The surface covered by the binder lay on a SLOG family protein from Labrys and combined the N-terminal stretch of the target, an exposed tryptophan and leucine, and a neighbouring patch of acidic and basic residues. The binder was a 64-residue minibinder built on two helices. All structures and binding effects described here were inferred by computation, and none was observed experimentally.

The target sequence was: MTIDMHNRHLSLLQPSGEKIPRLPPGKPRTVLVCGDDETIDEQRVFAILDRLLADEGEFRIVHAGKRGADLLATKWAVAHRVRSIVERASWLRYGTSAGPLRNEHMLNFYEPFVVIAFPGGKDCADLVARARRSGVRIVEAVAF

The starting binder sequence was: SAARERRKRELARIVRRLIRLYNRINRKFNRAVNRGLPARELEIMADIVEFLTNEYTGQWYDLQ

A model of the two together, with the target as the first chain:
Amino acid sequence: MTIDMHNRHLSLLQPSGEKIPRLPPGKPRTVLVCGDDETIDEQRVFAILDRLLADEGEFRIVHAGKRGADLLATKWAVAHRVRSIVERASWLRYGTSAGPLRNEHMLNFYEPFVVIAFPGGKDCADLVARARRSGVRIVEAVAF
Amino acid sequence: SAARERRKRELARIVRRLIRLYNRINRKFNRAVNRGLPARELEIMADIVEFLTNEYTGQWYDLQ
């Protein structure tokens, strides 16, 4: 399958080269969540996040908005009054580079203290690899 | 898995149709703008189709 890149709105979606602001001091620390396996058990996702909240205190969640653990994390966040932020990729604009670009942005802009990696595919593996190269703590939330 | 491969093919079909639709709307939008005609509805339609295209393309990519 070939994704035809169309330029209609590229200038509106492209970073302009302007300085990307870092997170102001005093904001809750960021947890990145990744996972796109739609068969994941909801209770398992919630249990992991419950434990993280108990162990680490207040945080906010950032994820790519994928079906699976990502959206379940937002469901959990709403129930616990935890802020969640969705960073979507612009696939129409950037093609197959869109996921990696979004992943790089999430790590650079939010500076997370941990990535919680639920089962997922190629894009989730890309995020984990980038996080590992940056020295970010990673928790792999496998089925066991 | 067979289910995963079926879903990949389904997503590919959806994405292809959405890209074709986006391209048609965008051509009509550009023609309207070049003729000085109102194009707001076409712009809104293009934005919606773009959002859907990005959503389904991401799902397709995640299964690769």

Each trial applied one or two replacements to the best design so far, termed the reference, which was initially the starting binder.

The first trial introduced N54V/Y61E in the second helix. N54 had packed against target S90 and W91 and hydrogen-bonded to the backbone of W91 and L92, while Y61 had contacted target W91, K122 and D123. The variant was predicted to bind less strongly than the reference, and its position on the target was uncertain. A valine side chain cannot form hydrogen bonds and glutamate lacks an aromatic face, so either replacement could have been responsible.

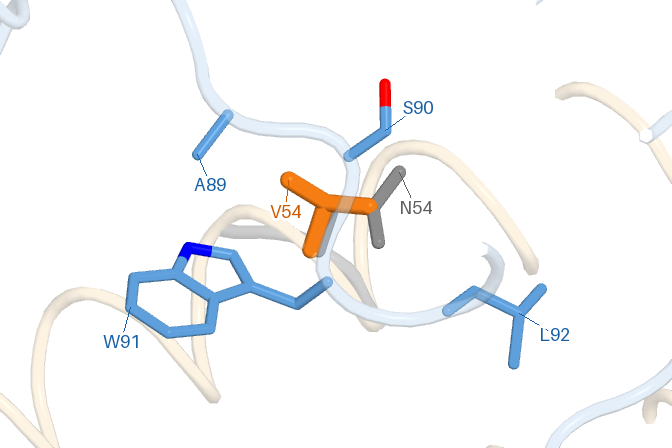
N54V is superposed on the reference pose near target S90, W91 and L92, with the old side chain in gray, the new one in orange and target residues in blue. Dashes in these pictures mark polar contacts in a single prediction; only those that persist from model to model count as bonds in the text.

A46G/T57E altered the same helix, where A46 had grazed target R8 and T57 had rested on target I3 and W91. Computationally, this binder compared unfavorably with the reference. No reliable pose emerged, perhaps because glycine destabilizes helices or because a charge suited the nonpolar surroundings of position 57 poorly.

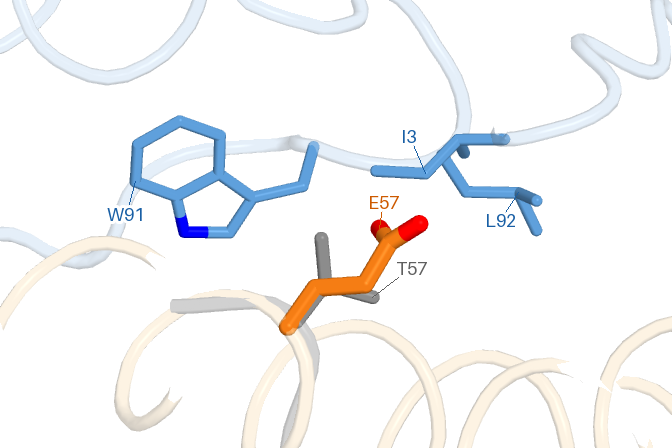
T57E is overlaid on the reference pose beside target I3, W91 and L92.

Y22F/E43Y involved both helices. Y22, in the first, had leaned on target L92, and E43 had only brushed target R8. Modelled binding was weaker than that of the reference. Without a dependable complex, the loss of a hydroxyl at 22 could not be separated from the added bulk at 43.

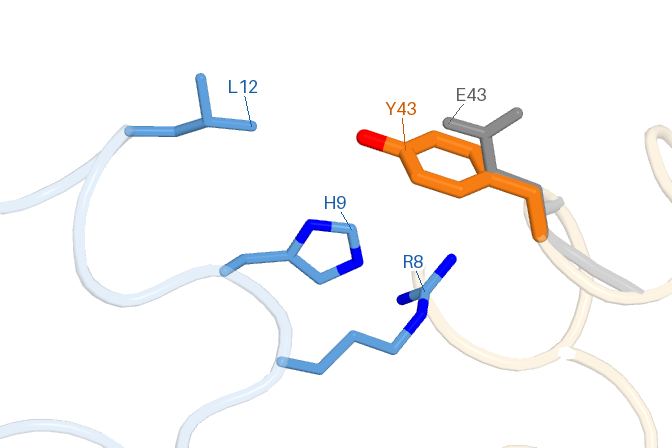
E43Y is placed on the reference pose near target R8, H9 and L12.

N23Q/Y61R lengthened a first-helix residue in marginal contact with target D4 and exchanged the tyrosine lying against target W91, K122 and D123. Predicted affinity fell, and the binder could not be placed with confidence. Losing the ring seemed the likelier cause, since Y61 had the more substantial contacts.

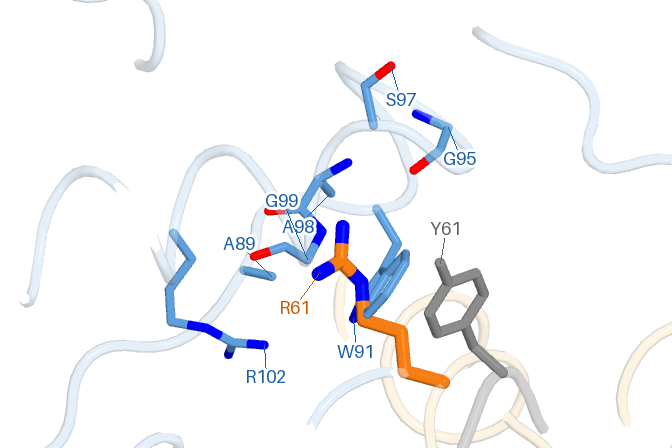
Y61R is superposed on the reference pose near target W91, G95 and R102.

E43D shortened the acidic residue at the edge of target R8. The model indicated that this variant probably bound less strongly than the reference. Its pose was unresolved, and so slight an original contact offered little explanation.

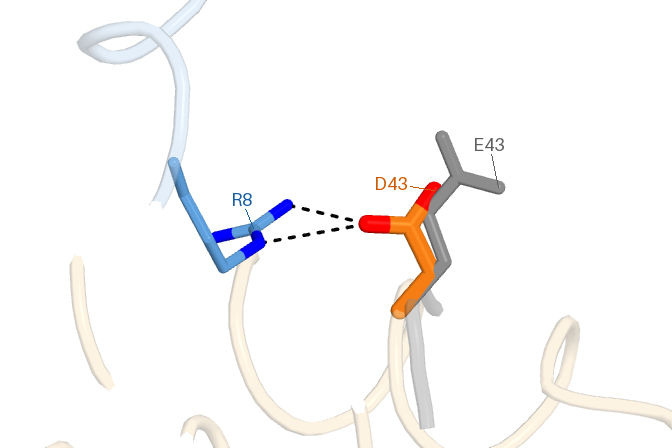
E43D is shown beside target R8.

A12L enlarged a first-helix alanine that had packed against target M1. In the calculations, the variant bound less well than the reference. No trustworthy arrangement was found, possibly because the space beside the methionine could not accommodate leucine.

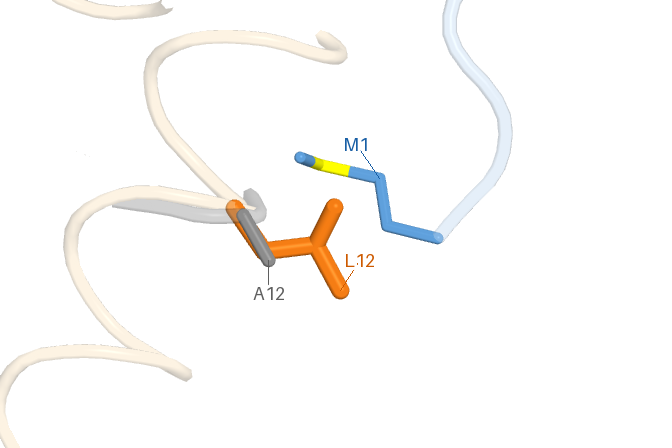
A12L is overlaid on the reference pose next to target M1.

N23F/Q64E changed two peripheral residues, N23 near target D4 and the C-terminal Q64, which lightly touched target K122. Binding was predicted to be weaker than for the reference. The placement was again uncertain, and the original contacts did not account for the decline.

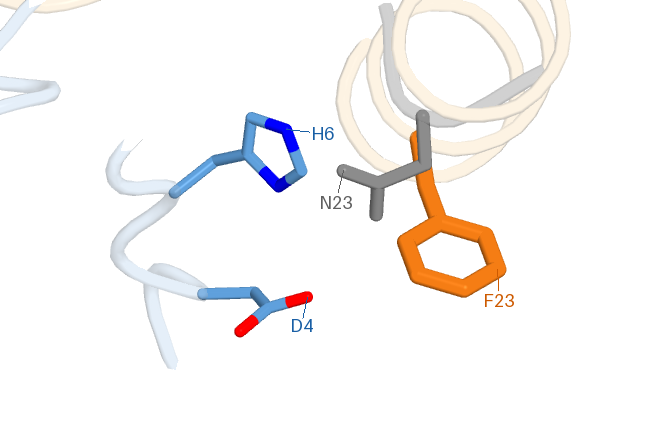
N23F is placed on the reference pose near target D4 and H6.

E43V/A46L put hydrophobic side chains at two second-helix positions that had both skirted target R8. Predicted affinity rose, and this variant became the reference. Neither new residue held a steady target contact, but the binder shifted and its T53 came to rest on target L92. The benefit may therefore have been indirect, arising from how the helix was seated.

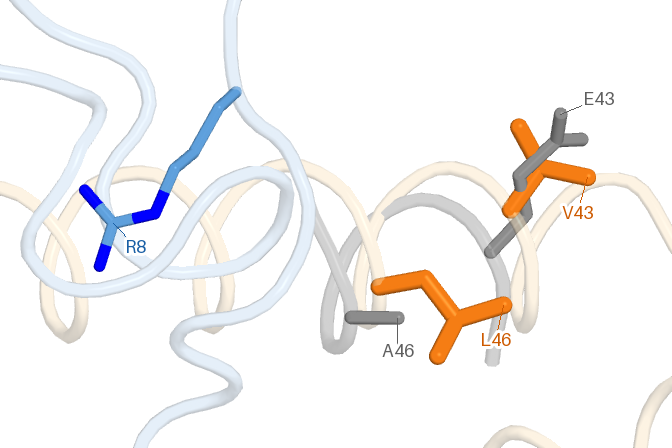
E43V and A46L are shown with target R8.

D62Q neutralized an aspartate near the end of the second helix. D62 had formed a salt bridge with target K66 and packed against K66 and D36, despite the nearby negative charges of target D36 and D123. The variant was expected to bind far less strongly than the reference, and it had no well-defined pose. The salt bridge was plausibly worth more than any relief from repulsion.

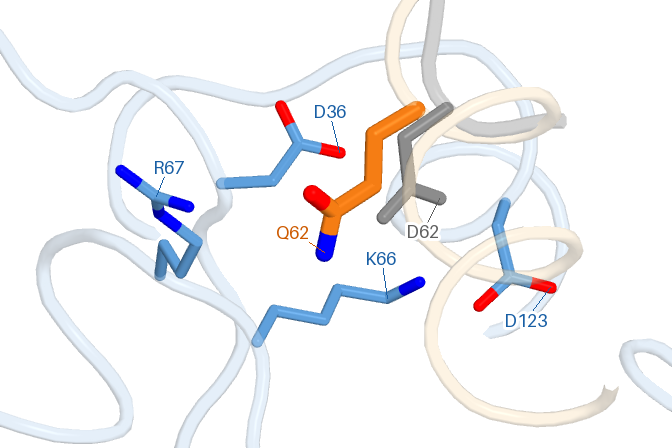
D62Q is superposed on the reference pose among target D36, K66, R67 and D123.

W60S substituted a small polar residue for the second-helix tryptophan that had lain against target M1. Computationally, it compared very unfavorably with the reference. No convincing complex was obtained, suggesting that the indole supplied important packing, either on the target or within the binder.

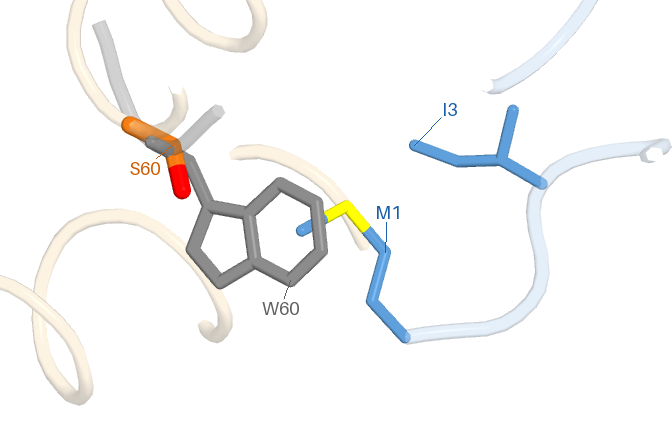
W60S is overlaid on the reference pose near target M1 and I3.

N54D placed a charge on the residue that packed against target S90 and W91 and hydrogen-bonded to the backbone of W91 and L92. Modelled binding was stronger than that of the reference, and the replacement was carried forward. The pose shifted, yet D54 kept all these contacts. Aspartate has nearly the shape of asparagine, and its carboxylate may have been a better acceptor for backbone NH groups, a role unavailable to the valine tried earlier.

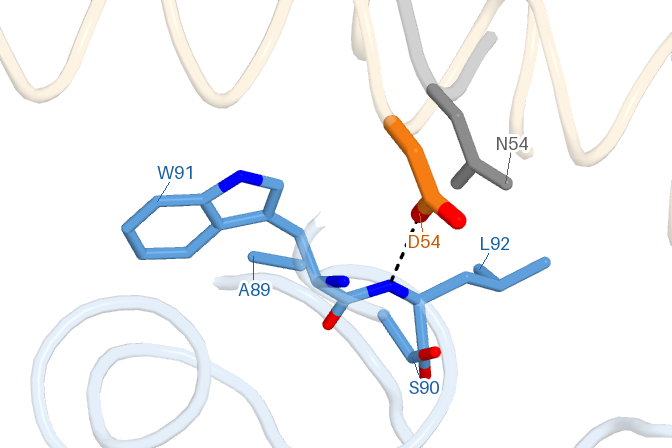
N54D is shown against target A89, S90, W91 and L92.

N30D/G58E added an acidic residue to each helix. N30 had no persistent target contact, and G58 had just reached target W91. Predicted affinity dropped sharply, with no reliable pose. A glutamate in place of glycine might have crowded the tryptophan, although the replacements were not tested separately.

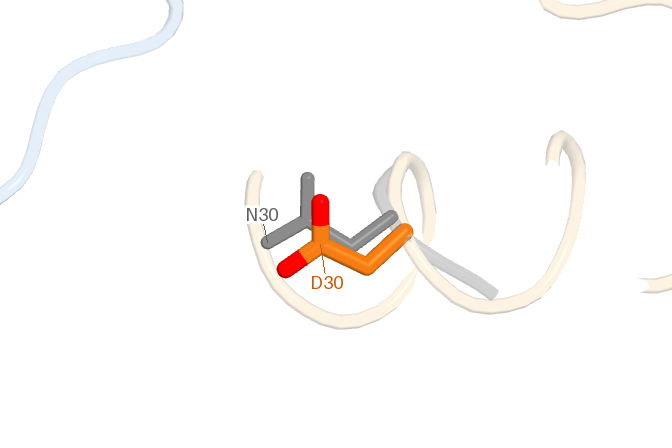
N30D is placed on the reference pose, with no target residue close enough to be drawn.

V43E restored the original glutamate at a position where, in the current pose, valine packed against target L12. The variant was predicted to bind less strongly than the reference. E43 made no steady target contact, consistent with a small nonpolar group suiting this leucine better than an acid. The reversal also indicated that V43 was useful in its own right.

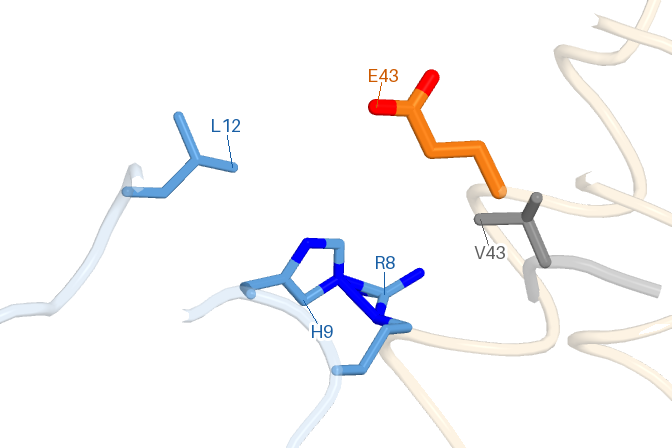
V43E is shown near target R8, H9 and L12.

N26Y/E50Q replaced a first-helix asparagine hydrogen-bonded to target N7 and a second-helix glutamate resting on target L92. By computation, this binder fared much worse than the reference and could not be positioned with certainty. The bulky ring may have disrupted the hydrogen bond, but the lost charge at 50 could also have mattered.

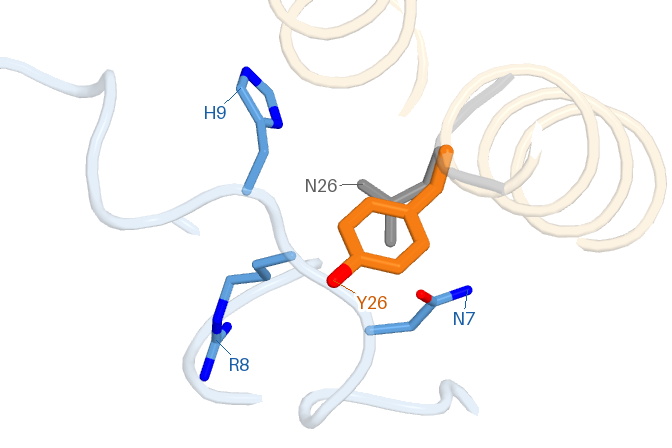
N26Y is superposed on the reference pose beside target N7, R8 and H9.

F29Y/T57Y introduced a tyrosine into each helix, where F29 had contacted target H9 and T57 target W91. Predicted binding was far stronger than that of the reference, and both replacements were retained. Y29 had no lasting target contact, whereas Y57 packed against target W91 and G95. As the binder shifted, F51 gained a backbone hydrogen bond with target R88, Y61 reached target T96, and D62 formed a backbone-to-backbone hydrogen bond with target K122. The broader aromatic surface at 57 was an attractive explanation, but its effect was not isolated from that of Y29.

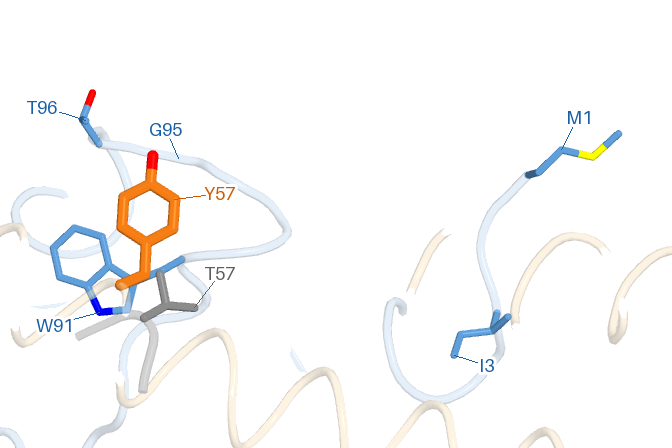
T57Y is shown with target W91, G95 and T96.

E50D/Y61R shortened the residue on target L92 and removed the ring that now contacted target W91, T96, K122 and D123. Predicted affinity declined steeply, and no pose was dependable. Aspartate may have fallen short of the leucine, while arginine probably could not reproduce the packing of tyrosine.

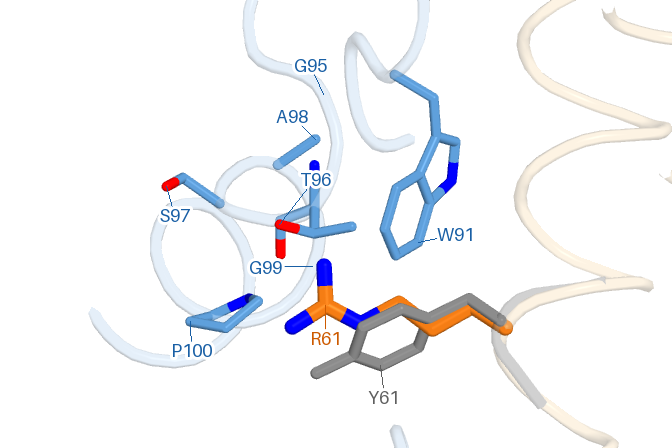
Y61R is overlaid on the reference pose near target W91, G95, T96 and P100.

L46D/Q64M changed a second-helix leucine without steady target contact and the terminal glutamine that brushed target K122. The variant was modelled as binding far less strongly than the reference. D46 likewise stayed clear of the target, while M64 packed against K122. In the shifted pose, binder A12 met target I3, but the hydrogen bond from Q59 to target R67 and the backbone bond from D62 to target K122 were lost. The new packing apparently did not compensate, and aspartate may also have weakened the helix.

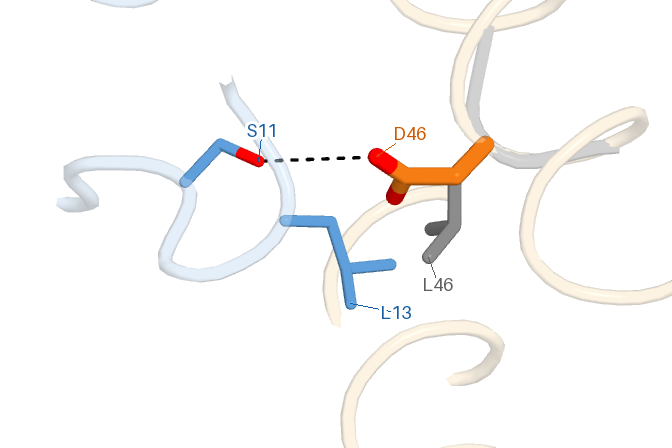
L46D is shown near target S11 and L13, with the previous binder superposed on the new pose.

The best design overall thus carried F29Y/E43V/A46L/N54D/T57Y. It was predicted to bind far more strongly than the starting binder, with a confidently modelled interface.

Its sequence was: SAARERRKRELARIVRRLIRLYNRINRKYNRAVNRGLPARELVIMLDIVEFLTDEYYGQWYDLQ

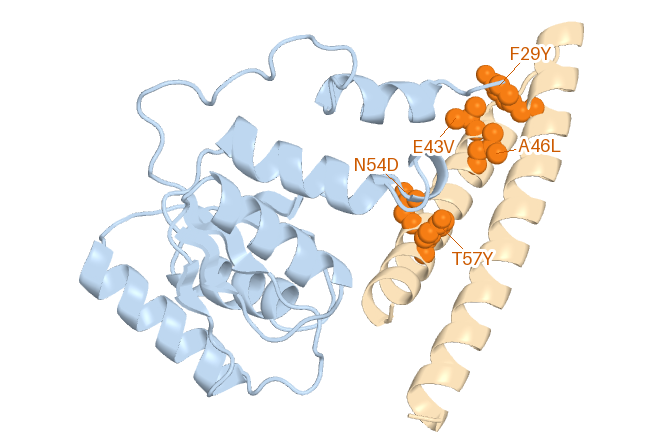
The final complex is shown with the target in pale blue, the binder in pale orange and the side chains that differ from the start as orange spheres.

Taken together, the predictions favored a binder whose second helix enclosed target W91 and L92. At position 54 they preferred a short hydrogen-bond acceptor, best supplied by aspartate, against the backbone of these residues. Tyrosines at 57 and 61 packed on W91, while Y22, E50 and T53 covered L92. On the charged flank, an acid at 62 paired with target K66, supported in the final model by Q59 bonding to target R67 and by F51 and E55 engaging target R88. Tryptophan at 60 and valine at 43 were also favored, although neither was among the final target contacts. The clearest things to avoid were neutralizing position 62, reducing 60 to serine, enlarging 12 to leucine and placing an acid at 43. Charged residues at 46, 57, 58 or 61 also accompanied weaker predicted binding, though always alongside a second replacement.